# Designing a minibinder against FliE

The target was the bacterial flagellar hook-basal body complex protein FliE.

Target sequence: MIRSIQSHIRGSGQDMGPKVAENRDGDFAKTLKRFIADVDTQLKRADSMMNEFAVGKRADLQNVMIETQKADLSLRLLLRIRNKLVEAYQEIMRMQV

Starting binder sequence: MSKLKRVFDKFMEEVGEDGPFSFEKLEEKYEDIKKETKDPIERRKKMIKLKRPILKKLAKMMIELAEAAAE

The two are predicted to dock like this:
């Protein structure tokens, strides 16, 4: 199951997220946990920078927008991974027919 | 297989496209925020506050699904 999911994500021809393409069983869950922690950190950073801008502690709007965009891009990648997990599960269920 | 199916069913129920913890449903909440809040920076701040709990739930469910599949 998990090998099929990893293979399905890789076989889509998209090189997105962490480097899991050729690696071992069980490493996918570890890599996913690390990526999610990074995304949460990016959201916290963007929120903190927006707070500082809103109260006048920071004036560099360009950097605030850049950090917000980085967090958004990482979220979009996570959603693609979610969709690929769903696709992999559904494909495995279809093979049982 | 029954554990994996139960975990997957819960995954889809909660963080799937129509679930309460879906990023797809944030568009509806954004419209409410636009009516309520005029300042564009404050709008973005409110959106981040909505995104973080959804990320945490999605993260938990994705990991649970991956671990159930490896069993």
């Amino acid at each position: 199951m998990i090998r099929s999911i990893q293979s399905h994500i890789r076989g889509s021809g998209q090189d997105m997220g962490p480097k899991v393409a050729e690696n071992r069983d069980g490493d996918f869950a570890k890599t996913l946990k690390r990526f999610i922690a990074d995304v949460d950190t990016q959201l916290k950073r963007a929120d903190s920078m927006m707070n500082e801008f809103a109260v006048g502690k920071r004036a560099d709007l360009q950097n605030v927008m850049i950090e917000t965009q980085k967090a958004d891009l990482s979220l979009r990648l996570l959603l693609r991974i979610r969709n690929k997990l769903v696709e992999a599960y559904q494909e495995i269920m279809r093979m049982q027919v | 297989m029954s554990k994996l199916k139960r975990v997957f069913d819960k995954f889809m129920e909660e963080v799937g496209e129509d679930g309460p913890f879906s990023f797809e449903k944030l568009e509806e909440k954004y419209e409410d925020i636009k009516k309520e809040t005029k300042d564009p920076i404050e709008r973005r701040k409110k959106m981040i506050k909505l995104k973080r709990p959804i990320l945490k739930k999605l993260a938990k469910m994705m990991i649970e699904l991956a671990e159930a599949a490896a069993e």

All structures and binding outcomes here were computed, and none was measured in an experiment.

## Contacts across the three binder helices

Trial 1 made four edits to the starting binder: K to A at position 5, F to K at 8, E to Q at 24 and K to S at 51. The predicted verdict on binding was much worse, and no reliable complex emerged. Binder F8 had rested on target V86 and Y89, while E24 and K51 had formed salt bridges with target R82 and D72. Removing an aromatic contact and these charge pairs together probably cost too much, though no single edit could be blamed.

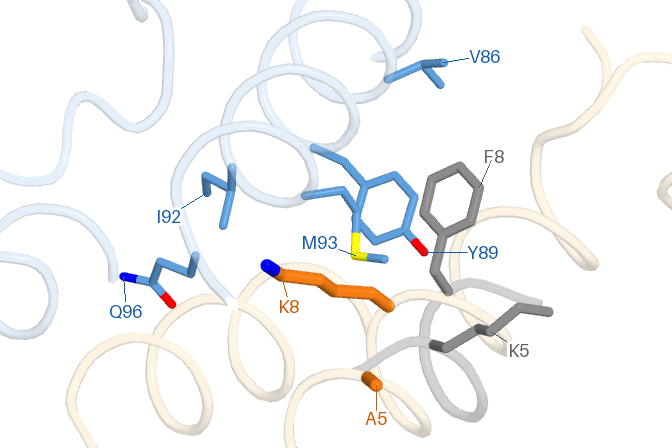
F to K at 8 and K to A at 5 near target V86, Y89 and M93, with old side chains gray, new ones orange and target residues blue. Dashes in these pictures mark polar contacts in a single prediction; the description keeps to bonds found in a majority of the models.

In trial 2, E to K at position 24, I to A at 48, L to A at 55 and I to M at 63 sharply reduced predicted affinity. The binder could not be placed with confidence. Its I48 had covered target A46, D47 and M50, and its L55 had met V39 and D40. Alanines would leave those surfaces underfilled, and a lysine at 24 might repel target R82.

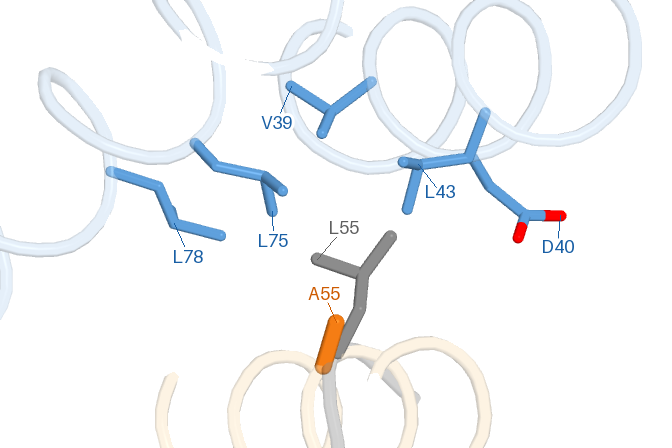
L to A at 55, laid onto the earlier design's pose, near target V39, D40 and L43.

Trial 3 incorporated only L to N at position 55, which was expected to weaken binding greatly. Again there was no dependable pose. Leucine had lain against target V39 and D40, and I inferred that asparagine's flat amide, which needs hydrogen-bond partners when buried, suited that spot poorly.

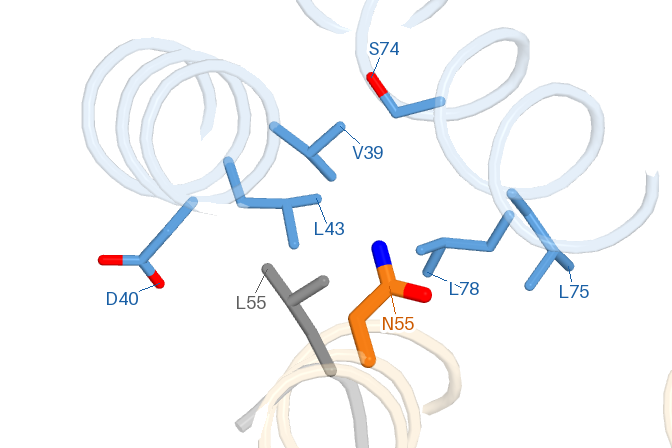
L to N at 55 among target V39, D40, L43, L75 and L78.

For trial 4, E to G at position 24, the computed verdict was worse binding. The salt bridge to target R82 disappeared, and glycine made no lasting contact. Binder F23 also lost target L75, although F11 picked up V86. This lone edit suggested that the glutamate mattered, though glycine may also have loosened helix 2.

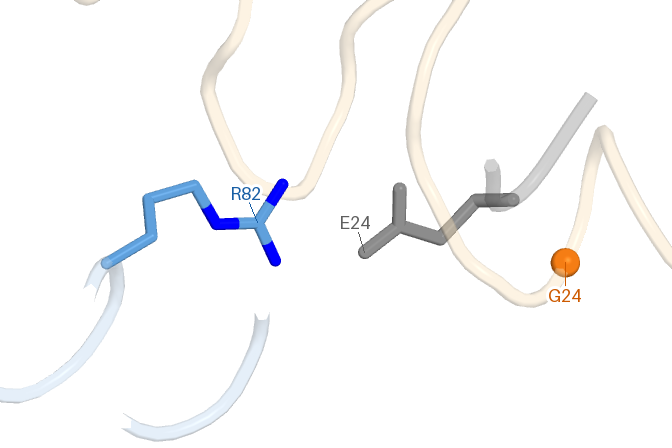
E to G at 24 beside target R82.

Trial 5 combined F to Y at positions 8 and 23, L to F at 58 and A to H at 66, and lowered predicted affinity. Its binding mode was uncertain. The original residues had all met largely nonpolar target surfaces: F8 at V86 and Y89, F23 at L75 and L79, L58 at L78 and the stem of R82, and A66 at F28. Added bulk or buried polar groups could have been responsible.

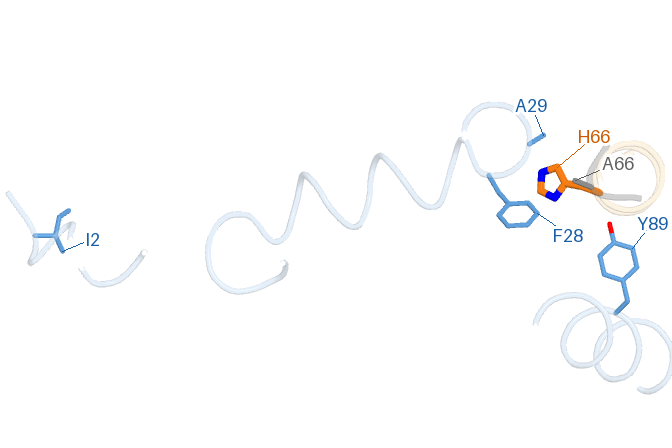
A to H at 66 near target I2, F28, A29 and Y89.

## The two ends of the binder

Incorporating M to E at position 1 in trial 6 left expected affinity about the same, so the starting design remained the running best. The methionine had touched target M93, whereas glutamate found no stable partner. That contact, made from a terminal loop, was apparently dispensable.

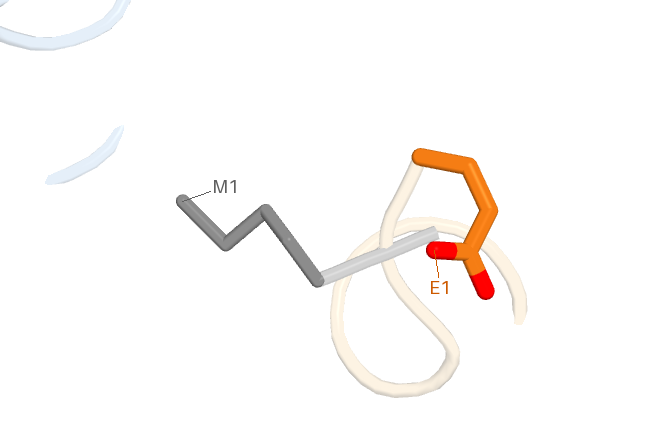
M to E at 1, with the old binder laid onto the new pose and no target residue close enough to draw.

In trial 7, A to L at position 69, the modelled verdict was improved binding, and this variant became the running best. Alanine had touched target I2, while leucine reached A88 and Y89. Binder L4 lost its contact with target M1. The longer side chain probably helped by burying more nonpolar surface along the target's C-terminal helix.

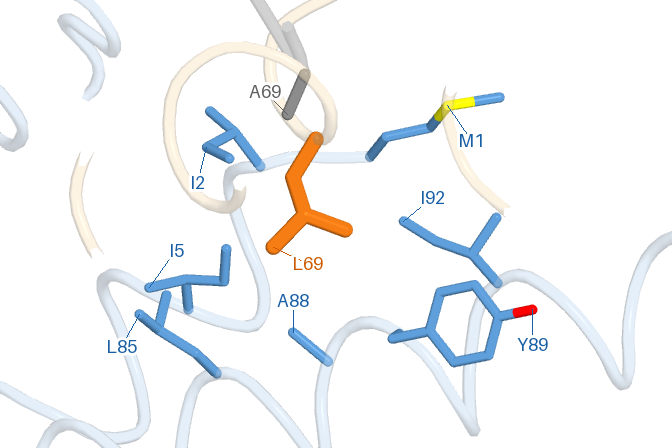
A to L at 69 near target I2, L85, A88 and Y89.

The M to F substitution at position 1 in trial 8 reduced predicted affinity relative to the new running best. There, methionine only grazed target M93 and Q96, and phenylalanine merely grazed Q96. Binder L55 gained target I36. These small shifts did not explain the decline.

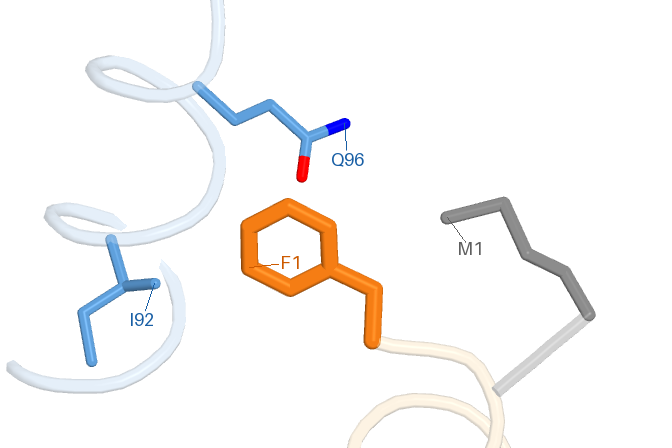
M to F at 1, with the old binder laid onto the new pose, near target I92 and Q96.

## The first half of helix 3 and the surroundings of target R82

Incorporating K to R at position 45 in trial 9 was expected to boost affinity, and the edit joined L69 in the running best. Arginine kept lysine's contact with target M50 and its hydrogen bond to N51, and also reached A54. Binder K49 and R52 both formed salt bridges with target D47, as R52 gave up D40 and its packing against K44. The broader guanidinium group and the rearranged charge pairs may both have contributed.

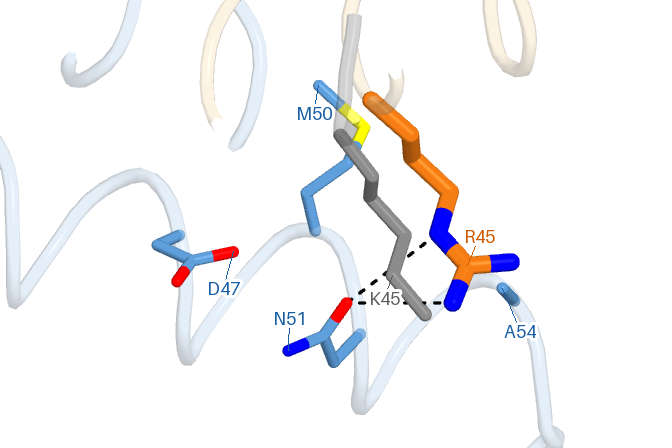
K to R at 45 beside target D47, M50, N51 and A54.

Trial 10 introduced E to V at position 24, I to V at 41, L to V at 55 and A to K at 70, with a predicted verdict of far weaker binding. Binder V41 kept target F53 and L61 and added M50, while V55 exchanged D40 for L75. Position 70 left target D25 and only brushed G26. The clearest loss was the salt bridge from position 24 to target R82, which fitted trial 4, although the other edits may have deepened the fall.

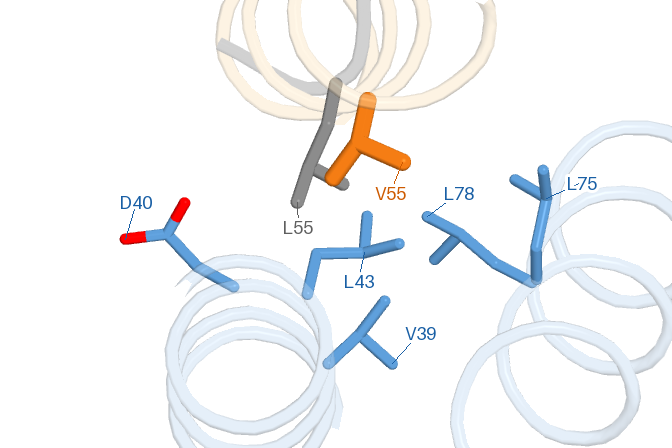
L to V at 55 among target V39, D40, L43, L75 and L78.

The V to H substitution at position 15 in trial 11 greatly reduced computed affinity. Histidine retained the backbone hydrogen bond to target R82, and binder F21 added another, among a few scattered gains. However, binder E24 lost its salt bridge to R82, F23 lost L75, and K49 lost its bridge to D47. The larger ring seemed to disturb the arrangement around R82, with effects further along the interface.

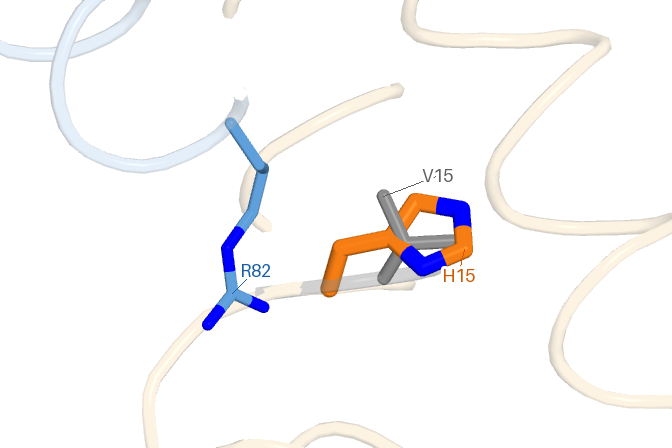
V to H at 15 beside target R82.

Trial 12 incorporated K to E at position 5, R to E at 44, L to T at 55 and A to G at 59, which together were expected to strengthen binding. All four passed into the running best. Where binder K5 had skimmed target Y89, E5 lay against M93. E44 kept target M65 but released M50, T55 traded V39 and D40 for L75 while keeping L43, and G59 hardly reached I36. Binder I48 gained target T68 and R52 regained K44, while E67 lost its bridge to K33.

The helix may have settled slightly differently, but these mixed changes did not identify which edit helped. Threonine did show that position 55 could accept a small, branched polar residue, at least in this company.

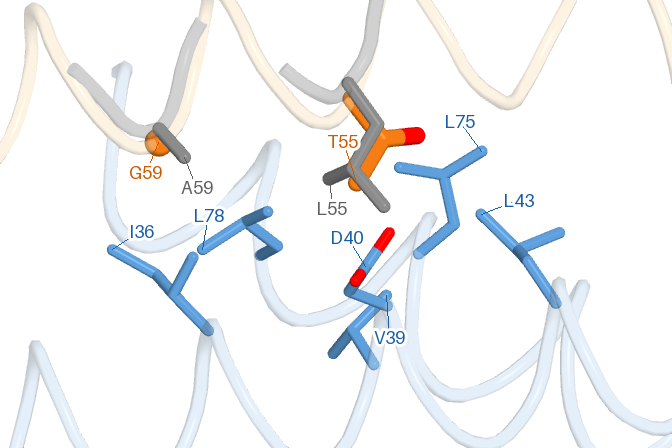
L to T at 55 and A to G at 59 near target I36, V39, L43 and L75.

For trial 13, with F to L at position 11, F to Y at 23, E to S at 44 and I to S at 48, the modelled verdict was worse binding. Binder L11 no longer held target R82, Y23 kept L79 but lost L75, and S44 only skimmed M65 and its neighbours. S48 hydrogen-bonded to target D47 in place of isoleucine's broad contact with A46, D47, M50 and T68. Binder K49 also lost D47 and N51. The new hydrogen bond and a restored bridge from binder E67 to target K33 apparently could not offset these losses.

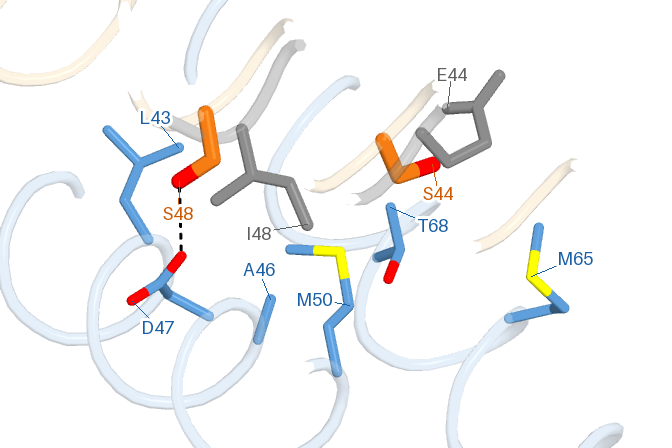
I to S at 48 and E to S at 44 near target A46, D47, M50, M65 and T68.

## The second half of helix 3

The L to F substitution at position 58 in trial 14 lowered predicted affinity. Both side chains sat against target L78 and R82, and the binder even gained contacts elsewhere, including a salt bridge from its R52 to target D40. The contacts offered no clear explanation, though a rigid ring may have fitted less comfortably than leucine.

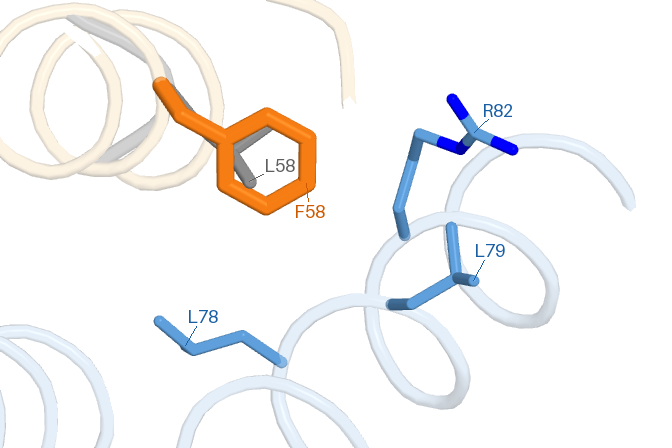
L to F at 58 beside target L78, L79 and R82.

Incorporating M to E at position 62 in trial 15 was expected to weaken binding. Methionine had nestled among target L32, L78, I81, R82 and L85. Glutamate lost L32 and L78 and made a hydrogen bond to the backbone of R82. That was probably poor compensation for placing a charge in a greasy pocket.

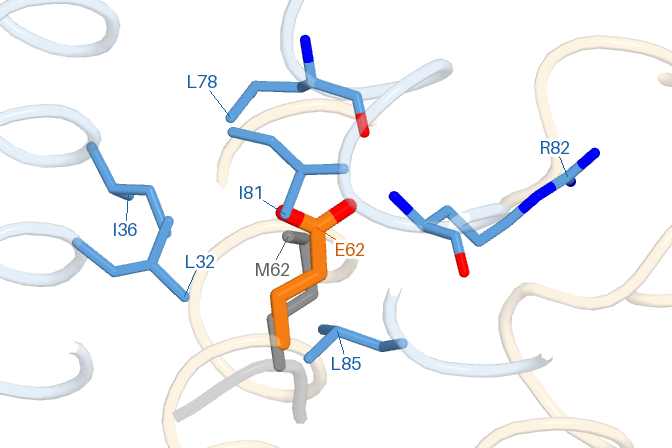
M to E at 62 among target L32, L78, I81, R82 and L85.

In trial 16, A to V at position 66, the computed verdict was essentially steady binding, and the edit was not kept. Valine retained target F28 and added A29 and L85, but binder L69 lost A88. There seemed to be room for a slightly larger residue, without a net benefit.

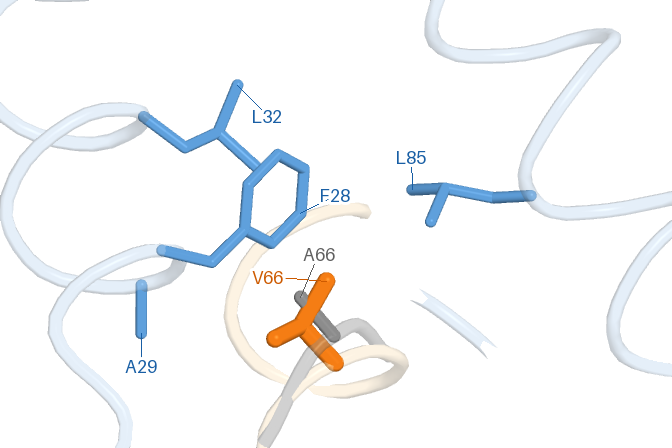
A to V at 66 near target F28, A29, L32 and L85.

In trial 17, F to L at position 11, G to S at 59, L to E at 65 and L to F at 69 sharply reduced predicted affinity. No trustworthy pose remained. Binder F11 had lain on target R82, G59 close to I36, L65 on L85, and L69 on L85, A88 and Y89. A charge beside target L85 and a bulkier ring next to it were plausible causes, but neither was tested alone.

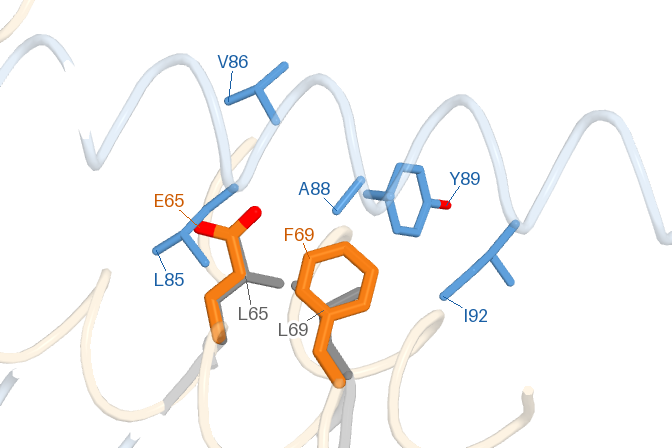
L to F at 69 and L to E at 65, laid onto the earlier design's pose, near target L85, A88 and Y89.

## The whole interface

The best design overall came from trial 12 and carried E5, E44, R45, T55, G59 and L69. It had a confidently modelled interface and far better predicted binding than the start.

Final binder sequence: MSKLERVFDKFMEEVGEDGPFSFEKLEEKYEDIKKETKDPIERERKMIKLKRPITKKLGKMMIELAEALAE

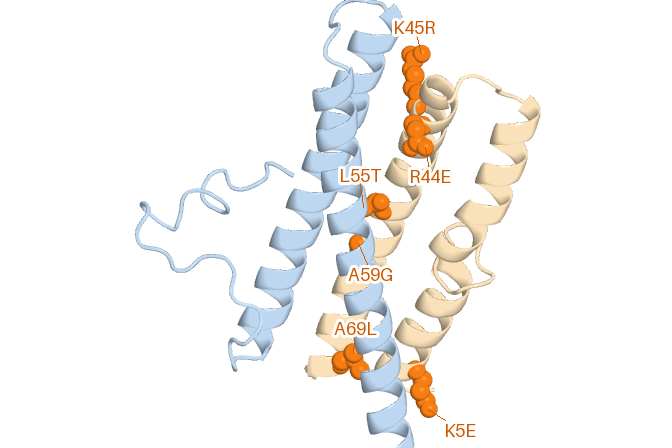
The whole final complex, with the target pale blue, the binder pale orange and side chains that differ from the start as orange spheres.

The predictions favored a long, mostly nonpolar face on binder helix 3. Single edits supported methionine over glutamate at 62, in the pocket around target L32, L78 and L85, leucine over phenylalanine at 58, and leucine over alanine at 69, against target A88 and Y89. Alanine or valine served at 66. Binder F8, F11, F23, I48 and L65 also supplied nonpolar contacts, though they were changed only in groups.

Among the polar contacts, the predictions favored glutamate at binder position 24 to pair with target R82, with valine rather than histidine nearby at 15. They also favored arginine at 45, beside target M50, N51 and A54. The best design paired its K49 and R52 with target D47, and its K51 with D72.

Position 55 accepted leucine, or threonine alongside other edits, while asparagine fared very badly. The predictions argued against losing the acid at 24, burying a charge at 62, and adding rings at 15 or 58. Position 1 offered no gain, tolerating glutamate but doing worse with phenylalanine.